The target is a DUF732 domain-containing protein from Kibdelosporangium phytohabitans.

Target sequence: MLGGGGIANASSQLEATISPATDVIQQDDGQLDPRIEKILNHNETVAAHVAYKAGEASACDFLKKKYGTLAKAACKKLYEAAAVLKDAPAKNQCLRGSSTSHEPYVKFQYVQCK

Starting antibody Fv, numbered sequentially along its heavy (H:) and light (L:) chains: VH: QVQLVQSGAEVKKPGSSVKVSCKASGYNLTDDFFHWVRQAPGQGLEWMGWIYFDLGVPQYNEKFKGRVTITADKSTSTAYMELSSLRSEDTAVYYCARQRGEEYYWGQGTTVTVSS VL: DIQMTQSPSSLSASVGDRVTITCKASQNIDNYLAWYQQKPGKAPKSLISSASTLQSGVPSRFSGSGSGTDFTLTISSLQPEDFATYFCQQYFILPRTFGQGTKVEIK

Predicted starting complex, target first:
Amino acid sequence: MLGGGGIANASSQLEATISPATDVIQQDDGQLDPRIEKILNHNETVAAHVAYKAGEASACDFLKKKYGTLAKAACKKLYEAAAVLKDAPAKNQCLRGSSTSHEPYVKFQYVQCK
Amino acid sequence: QVQLVQSGAEVKKPGSSVKVSCKASGYNLTDDFFHWVRQAPGQGLEWMGWIYFDLGVPQYNEKFKGRVTITADKSTSTAYMELSSLRSEDTAVYYCARQRGEEYYWGQGTTVTVSS
Amino acid sequence: DIQMTQSPSSLSASVGDRVTITCKASQNIDNYLAWYQQKPGKAPKSLISSASTLQSGVPSRFSGSGSGTDFTLTISSLQPEDFATYFCQQYFILPRTFGQGTKVEIK
């Protein structure tokens, strides 16, 4: 179920406990609403790391293209939020971008690839 | 402390290929991007693409896609640009440029002349 | 692709003159603009990044300004070694694109 209000999703429990009124999403296993969170595959995650190392402009262009509305913040704020990309991903790591209630309205983290 | 030395000038016939090398002295090139930029006689500068040296990952200007290949050899600290199916309008000076953060270091340029 | 248009294409000036070169982008590039100097037979040399940040070793008589689509390079007091061609370049998106150049000649 797509969020628009309601109870928090389990994978974002820290943000949900701080930001009440998050809607419940009906999904089958592993399906994600890209307006709330998106996980890149490993090859895309390596490309994100490379874009980040190339500088703020390259990182911003990549993140806006790959994450769409999740990456709506100004480029400087997105670059700061994506600091995890300073380090190359391990072979089993994939980049997760997820919605937050505070600026820059997205956080990025490495998670285990499927 | 890092110098870029490019391979020597080349004269090529239309339809052939050219491969230009760009050797970096020193070590610790892991965070570096190597750019390839050309300049036709009396013309401005044209970005051809780059390679992230550590992972060997290139990206290309779509104008050259299918004709340009950019590679890196870590064992020799050398980046390469190969341009195929040469035409007379490919006559230019070809530069490599090493980017580390916001600092750029340019090679001396390699003149490639395409004539029949 | 983003087109970068410089003006003027050339200018003549005397040592000590204030020189201004403009660069216009075909769409908003925020401040992701660099300036280069090139002398005949030589590789380009980086002068300015982020529209206004002087690169290491570049004399303080060079300055850059602007954001969005309109950018300016200024040489406050032209020196003999400043006679060269100047290029702007956007690095907002790929492909990177350059202005066509402005040749600064001695009067």

Every structure and outcome here is a computed prediction, and no binding has been measured.

## Mutant 1

We begin with H:F33→W and L:Y91→N, a pair that the calculation strongly disfavors. In the starting design, H:F33 of CDR-H1 lies against the target's V50, K53 and A54, while L:Y91 of CDR-L3 just grazes its A57. The mutant cannot be placed reliably on the target. Tryptophan may be too bulky, or asparagine a poor substitute for a ring, but we cannot separate the two effects. The starting design remains the incumbent, our best so far.

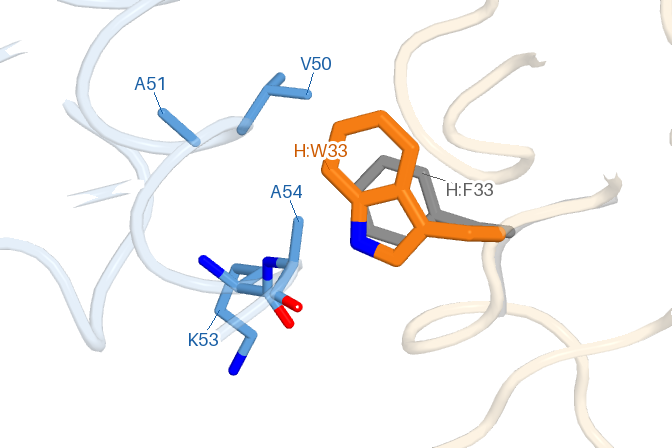
H:F33→W is overlaid on the earlier pose near target V50, A51, K53 and A54, with the old side chain gray, the new one orange and the target blue. These views use one predicted model apiece and draw its polar contacts as dashes; the text follows the consensus of the predictions, so the two can differ.

## Mutant 2

H:V57→Y with L:D30→V gives a predicted gain. The valine at H:57, in CDR-H2, has no lasting contact with the target. Tyrosine reaches V46, A47 and V50, a nonpolar stretch of helix well suited to a broad ring, and the pose shifts. L:30, in CDR-L1, makes no steady contact as either residue. The new packing is a plausible explanation, although the mutations arrive together. We carry both forward in the new incumbent.

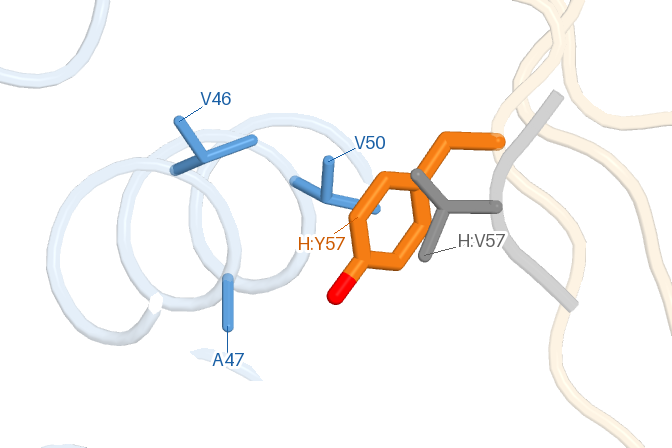
H:V57→Y is shown with target V46, A47 and V50.

## Mutant 3

Next comes H:Y57→G on its own, and the predicted loss is large. Glycine removes the entire side chain that covers the target's V46, A47 and V50, and no dependable pose emerges. That suggests the ring matters, though glycine may also make the loop more flexible. We keep the tyrosine.

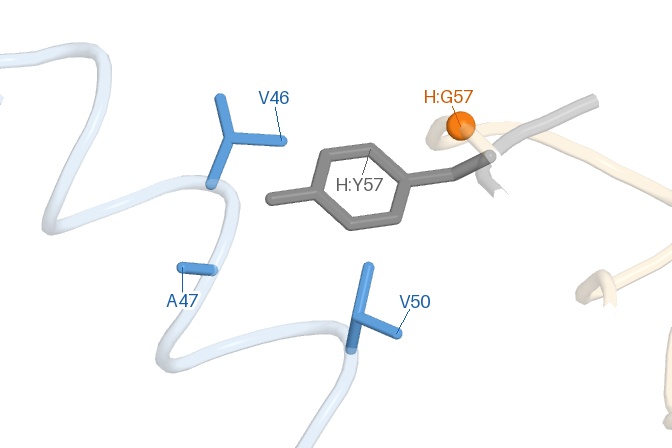
H:Y57→G is superimposed on the earlier pose beside target V46, A47 and V50.

## Mutant 4

Together, H:W50→Q and L:F92→H underperform badly in silico. In the incumbent, H:W50 of CDR-H2 rests on the target's A54, and L:F92 of CDR-L3 brushes A57 and D61. Both mutations exchange a hydrophobic ring for something smaller and more polar, probably a poorer cover for alanine methyl groups. With the mutant's placement uncertain, we cannot say which does the damage, and we take neither.

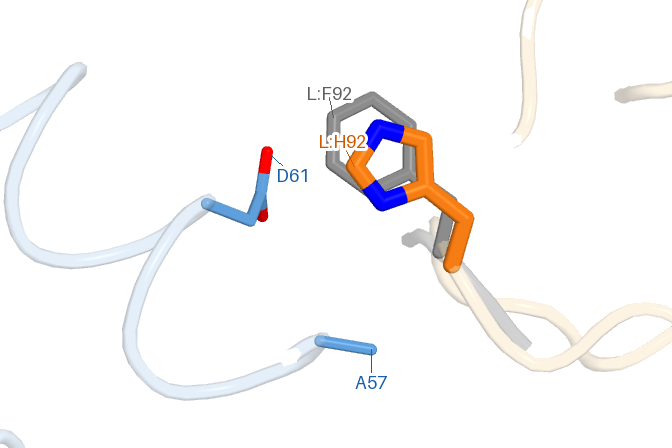
L:F92→H appears beside target A57 and D61.

## Mutant 5

The calculation heavily disfavors H:Y52→R combined with L:Y91→H. The incumbent's H:Y52, in CDR-H2, packs against the target's V50 and K53, and L:Y91 now sits against A57. Arginine would replace a flat ring with a flexible, positive side chain next to a lysine, while histidine offers A57 a smaller ring. Either could contribute, but the model finds no convincing arrangement for us to inspect. The incumbent stands.

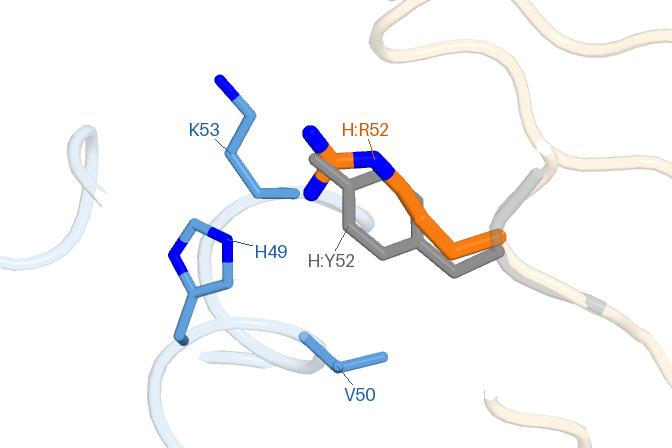
H:Y52→R is laid onto the earlier pose, with target H49, V50 and K53.

## Mutant 6

With H:G56→N and H:P58→V, the mutant outperforms the incumbent in silico. These CDR-H2 positions flank H:Y57, and neither holds a steady contact with the target before or after, so their contacts do not explain the gain. The pose does shift. Glycine and proline both have unusual backbone preferences, and replacing them may change how the loop presents its aromatic residues. Both mutations join the incumbent.

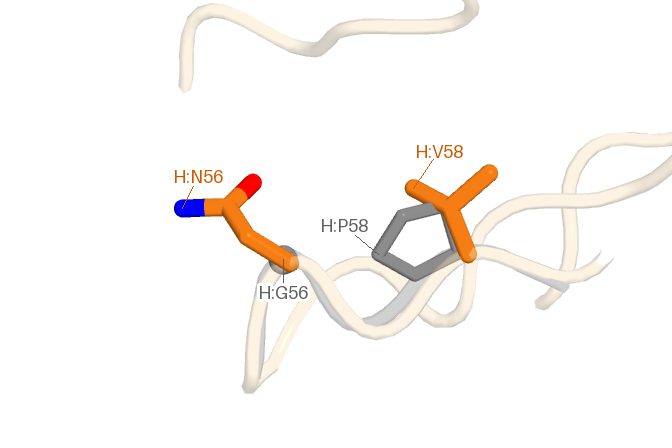
H:G56→N and H:P58→V are shown, with no target residue near enough to draw.

## Mutant 7

Pairing H:Y52→R with H:Y57→F brings a large predicted loss. Arginine forms a hydrogen bond to the target's H49, but gives up the tyrosine's packing against V50 and K53. Phenylalanine at H:57 keeps A47 and V50 and loses V46. The pose moves, and H:D31 picks up packing against K53. So we have new contacts, yet they apparently do not make up for the reduced aromatic cover on this helix. Both tyrosines stay.

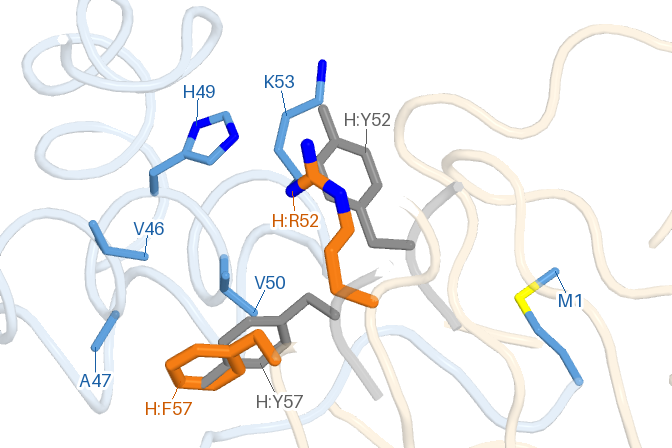
H:Y52→R and H:Y57→F are shown with target residues including V46, A47, H49, V50 and K53.

## Mutant 8

L:Y32→E is sharply disfavored by the calculation. This CDR-L1 tyrosine does two jobs in the incumbent: it hydrogen-bonds to the target's E56, and it packs against E56, A57 and C75. Glutamate removes the ring and would put a negative charge beside another one. Lost packing and repulsion are both reasonable explanations, although the mutant yields no trustworthy pose in which to check them. We retain L:Y32.

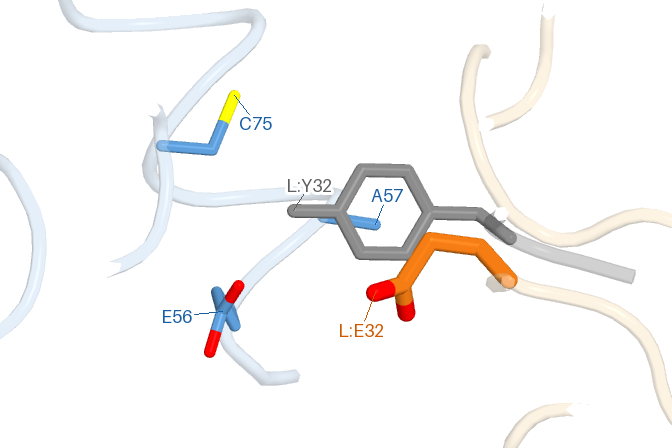
L:Y32→E is seen with target E56, A57 and C75.

## Mutant 9

For L:I93→T, the result is a predicted gain. The incumbent's isoleucine, in CDR-L3, makes only glancing contact with the target's D61 and K65, two charged residues with little to offer a hydrocarbon. Threonine keeps the branched shape and adds a hydroxyl, which can both donate and accept hydrogen bonds. It bonds to D61 and K65, and the pose adjusts. This single mutation seems to match the local chemistry better, and it becomes part of the incumbent.

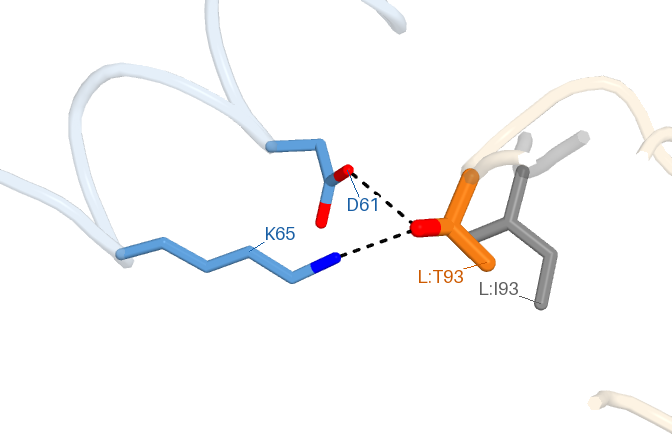
L:I93→T is shown alongside target D61 and K65.

## Mutant 10

The combination of L:Y91→H and L:L94→T underperforms in silico. Where tyrosine packs against the target's A57, the smaller histidine hardly reaches it, and the pose shifts. L:94, also in CDR-L3, has no persistent target contact as leucine or threonine. Thinner packing at A57 could explain the loss, but an effect of L:94 on the loop remains possible. Neither mutation is kept.

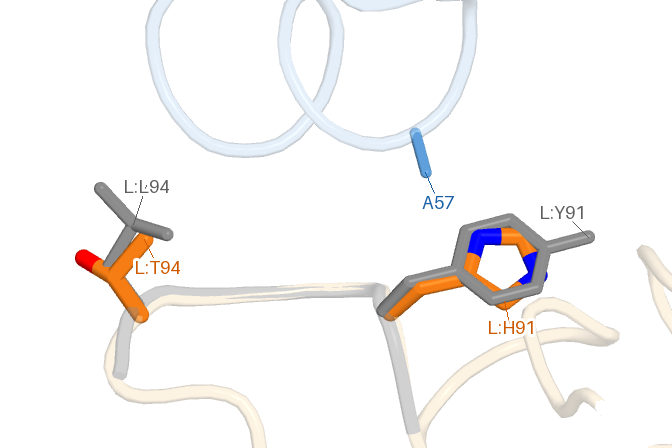
L:Y91→H and L:L94→T are drawn with target A57.

## Mutant 11

Now take H:F33→Y, which produces a large predicted loss. The ring still lies against the target's V50, K53 and A54, and the added hydroxyl even makes a hydrogen bond to the backbone of V50. Elsewhere, however, H:Y57 loses its packing with V46, and L:F92 loses the packing it now has with D61. Perhaps making room for the hydroxyl disturbs the wider fit. A new hydrogen bond has to be weighed against the whole interface, and phenylalanine stays.

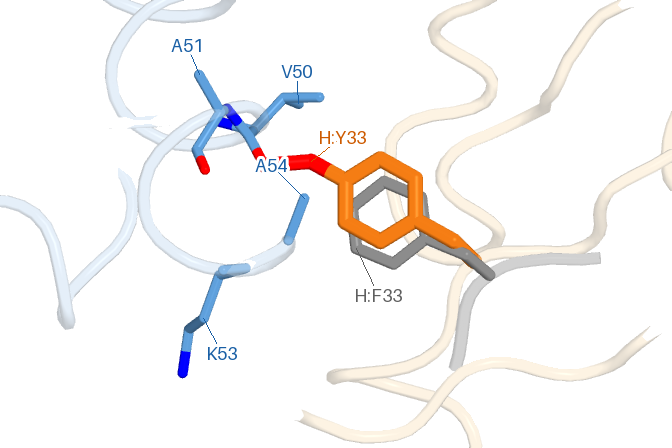
H:F33→Y is shown among target V50, A51, K53 and A54.

## Mutant 12

H:Y52→L together with L:F92→Y is strongly disfavored by the calculation. Leucine is hydrophobic, but lacks the flat face that H:Y52 presents to the target's V50 and K53. At L:92, tyrosine adds a hydroxyl to the ring that lies against D61. The model cannot settle on a reliable complex, so the cost could come from either site. The incumbent is unchanged.

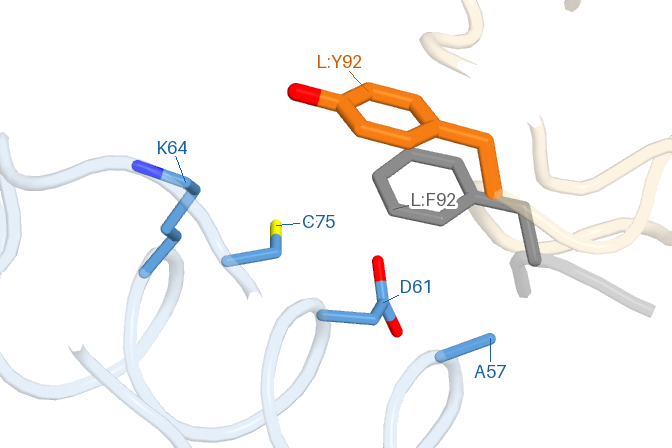
L:F92→Y appears with target A57, D61, K64 and C75.

## Mutant 13

When H:Y57→I accompanies L:F92→Y, the mutant falls far behind the incumbent in silico. Isoleucine holds on to the target's V46 and V50 but misses A47. Tyrosine at L:92 only skims A57 and D61, where phenylalanine packs against D61. Contact thins on both chains, which may account for the loss, though neither mutation is tested alone. We leave both behind.

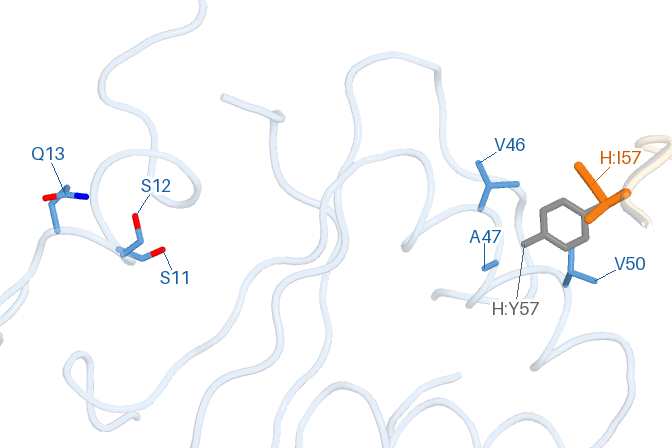
H:Y57→I is pictured with target residues including V46, A47 and V50.

## Mutant 14

A large predicted loss follows from H:F33→R. Phenylalanine covers the target's V50, K53 and A54, whereas arginine would bring a positive charge into a largely nonpolar site next to a lysine. No well-defined pose results. Taken with the tyrosine mutant, this suggests a site that prefers a compact, wholly nonpolar ring. H:F33 remains.

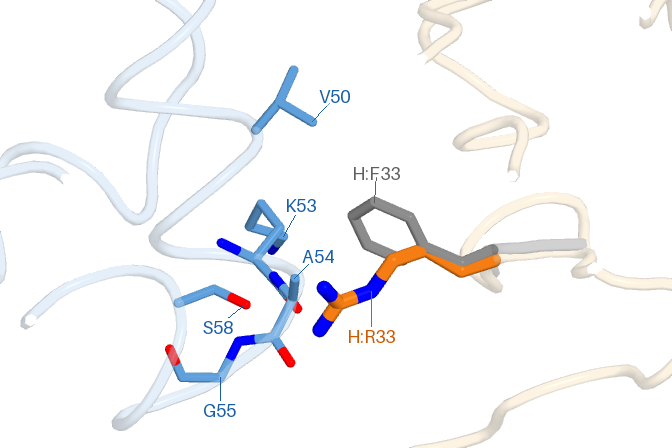
H:F33→R is overlaid on the earlier pose near target V50, K53, A54, G55 and S58.

## Mutant 15

H:V58→T leaves the prediction essentially unchanged. Neither side chain is in steady contact with the target. Valine and threonine have nearly the same size and branching, so they may support CDR-H2 equally well, with polarity mattering little here. With nothing gained, the incumbent keeps its valine.

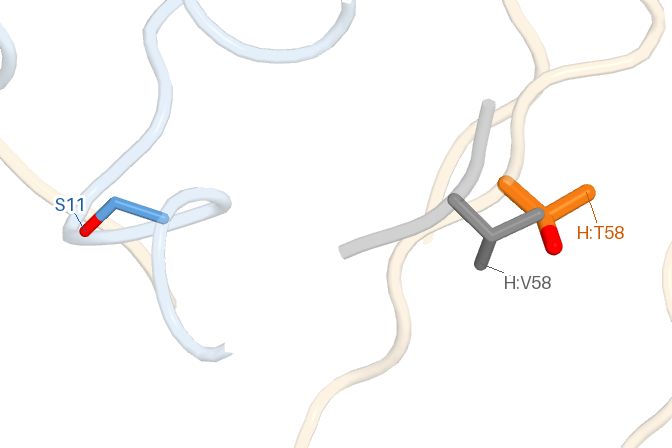
H:V58→T is displayed with target S11.

## Mutant 16

The reversion H:Y57→V is disfavored by the calculation. Valine reaches only the target's V50, while tyrosine spans V46, A47 and V50. Because this mutation comes alone, it shows that the tyrosine itself contributes to the incumbent's predicted advantage, most likely by covering more of the helix. The tyrosine stays.

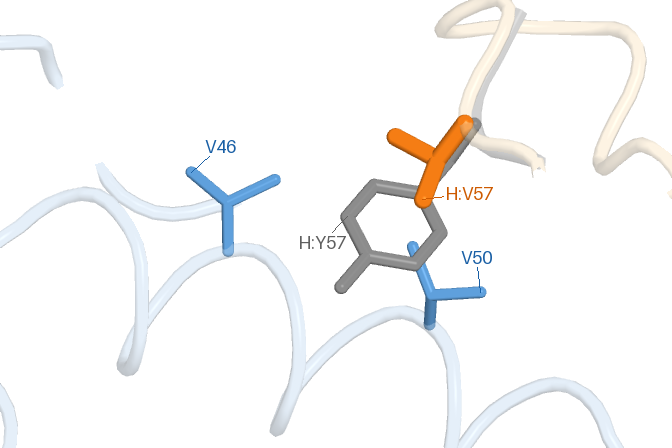
H:Y57→V is shown with target V46 and V50, the earlier binder superimposed on the new pose.

## Mutant 17

H:Y57→P plus L:R96→Y underperforms by a wide margin in silico. Proline removes the aromatic cover from the target's V46, A47 and V50 and constrains the loop's backbone. In CDR-L3, tyrosine replaces the arginine that hydrogen-bonds to the target's S58. The mutant has no reliable placement, and with two contacts altered at once, we cannot judge how much the arginine matters. Neither mutation is adopted.

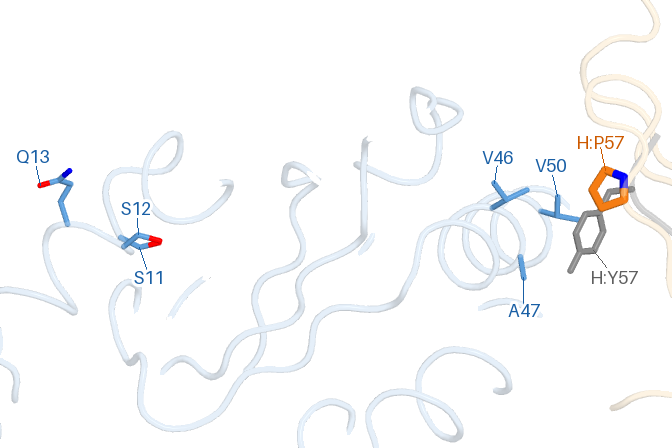
H:Y57→P is shown with target residues including V46, A47 and V50.

## What the target wants

The best design overall is mutant 9, which carries H:G56→N, H:V57→Y, H:P58→V, L:D30→V and L:I93→T. It far outperforms the starting design in silico, and its interface is predicted with confidence.

Final sequence: VH: QVQLVQSGAEVKKPGSSVKVSCKASGYNLTDDFFHWVRQAPGQGLEWMGWIYFDLNYVQYNEKFKGRVTITADKSTSTAYMELSSLRSEDTAVYYCARQRGEEYYWGQGTTVTVSS VL: DIQMTQSPSSLSASVGDRVTITCKASQNIVNYLAWYQQKPGKAPKSLISSASTLQSGVPSRFSGSGSGTDFTLTISSLQPEDFATYFCQQYFTLPRTFGQGTKVEIK

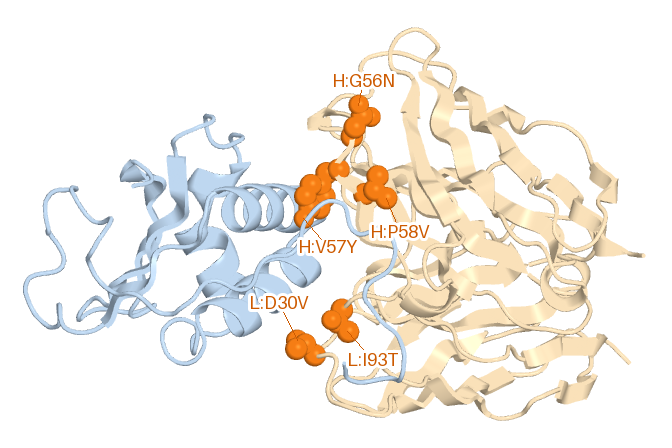
The whole final complex shows the target in pale blue, the binder in pale orange and the side chains that differ from the start as orange spheres.

The predictions favor aromatic cover along the target's helical surface from V46 to A57. H:Y57 spans V46, A47 and V50, H:F33 covers V50, K53 and A54, and L:Y32 combines packing with a hydrogen bond to E56. Single mutations support all three. H:W50 on A54, H:Y52 on V50 and K53, and L:Y91 on A57 also appear to need their rings, as does L:F92 beside D61, but that evidence comes only from paired mutations.

Where the target is charged, at D61 and K65, the predictions favor a small hydroxyl-bearing side chain, threonine, at L:93. The model also retains a salt bridge from H:D31 to K53, and hydrogen bonds from H:Q99 to the backbone of A54 and from L:R96 to S58, though none is tested alone. Away from direct contact, the H:N56 and H:V58 pair is favored over glycine and proline, and threonine serves about as well at H:58.

The calculations advise against shrinking H:57, adding a hydroxyl or a positive charge at H:33, and placing an acid opposite E56. Above all, they favor keeping the broad aromatic packing intact, even when giving up part of it would buy an extra hydrogen bond.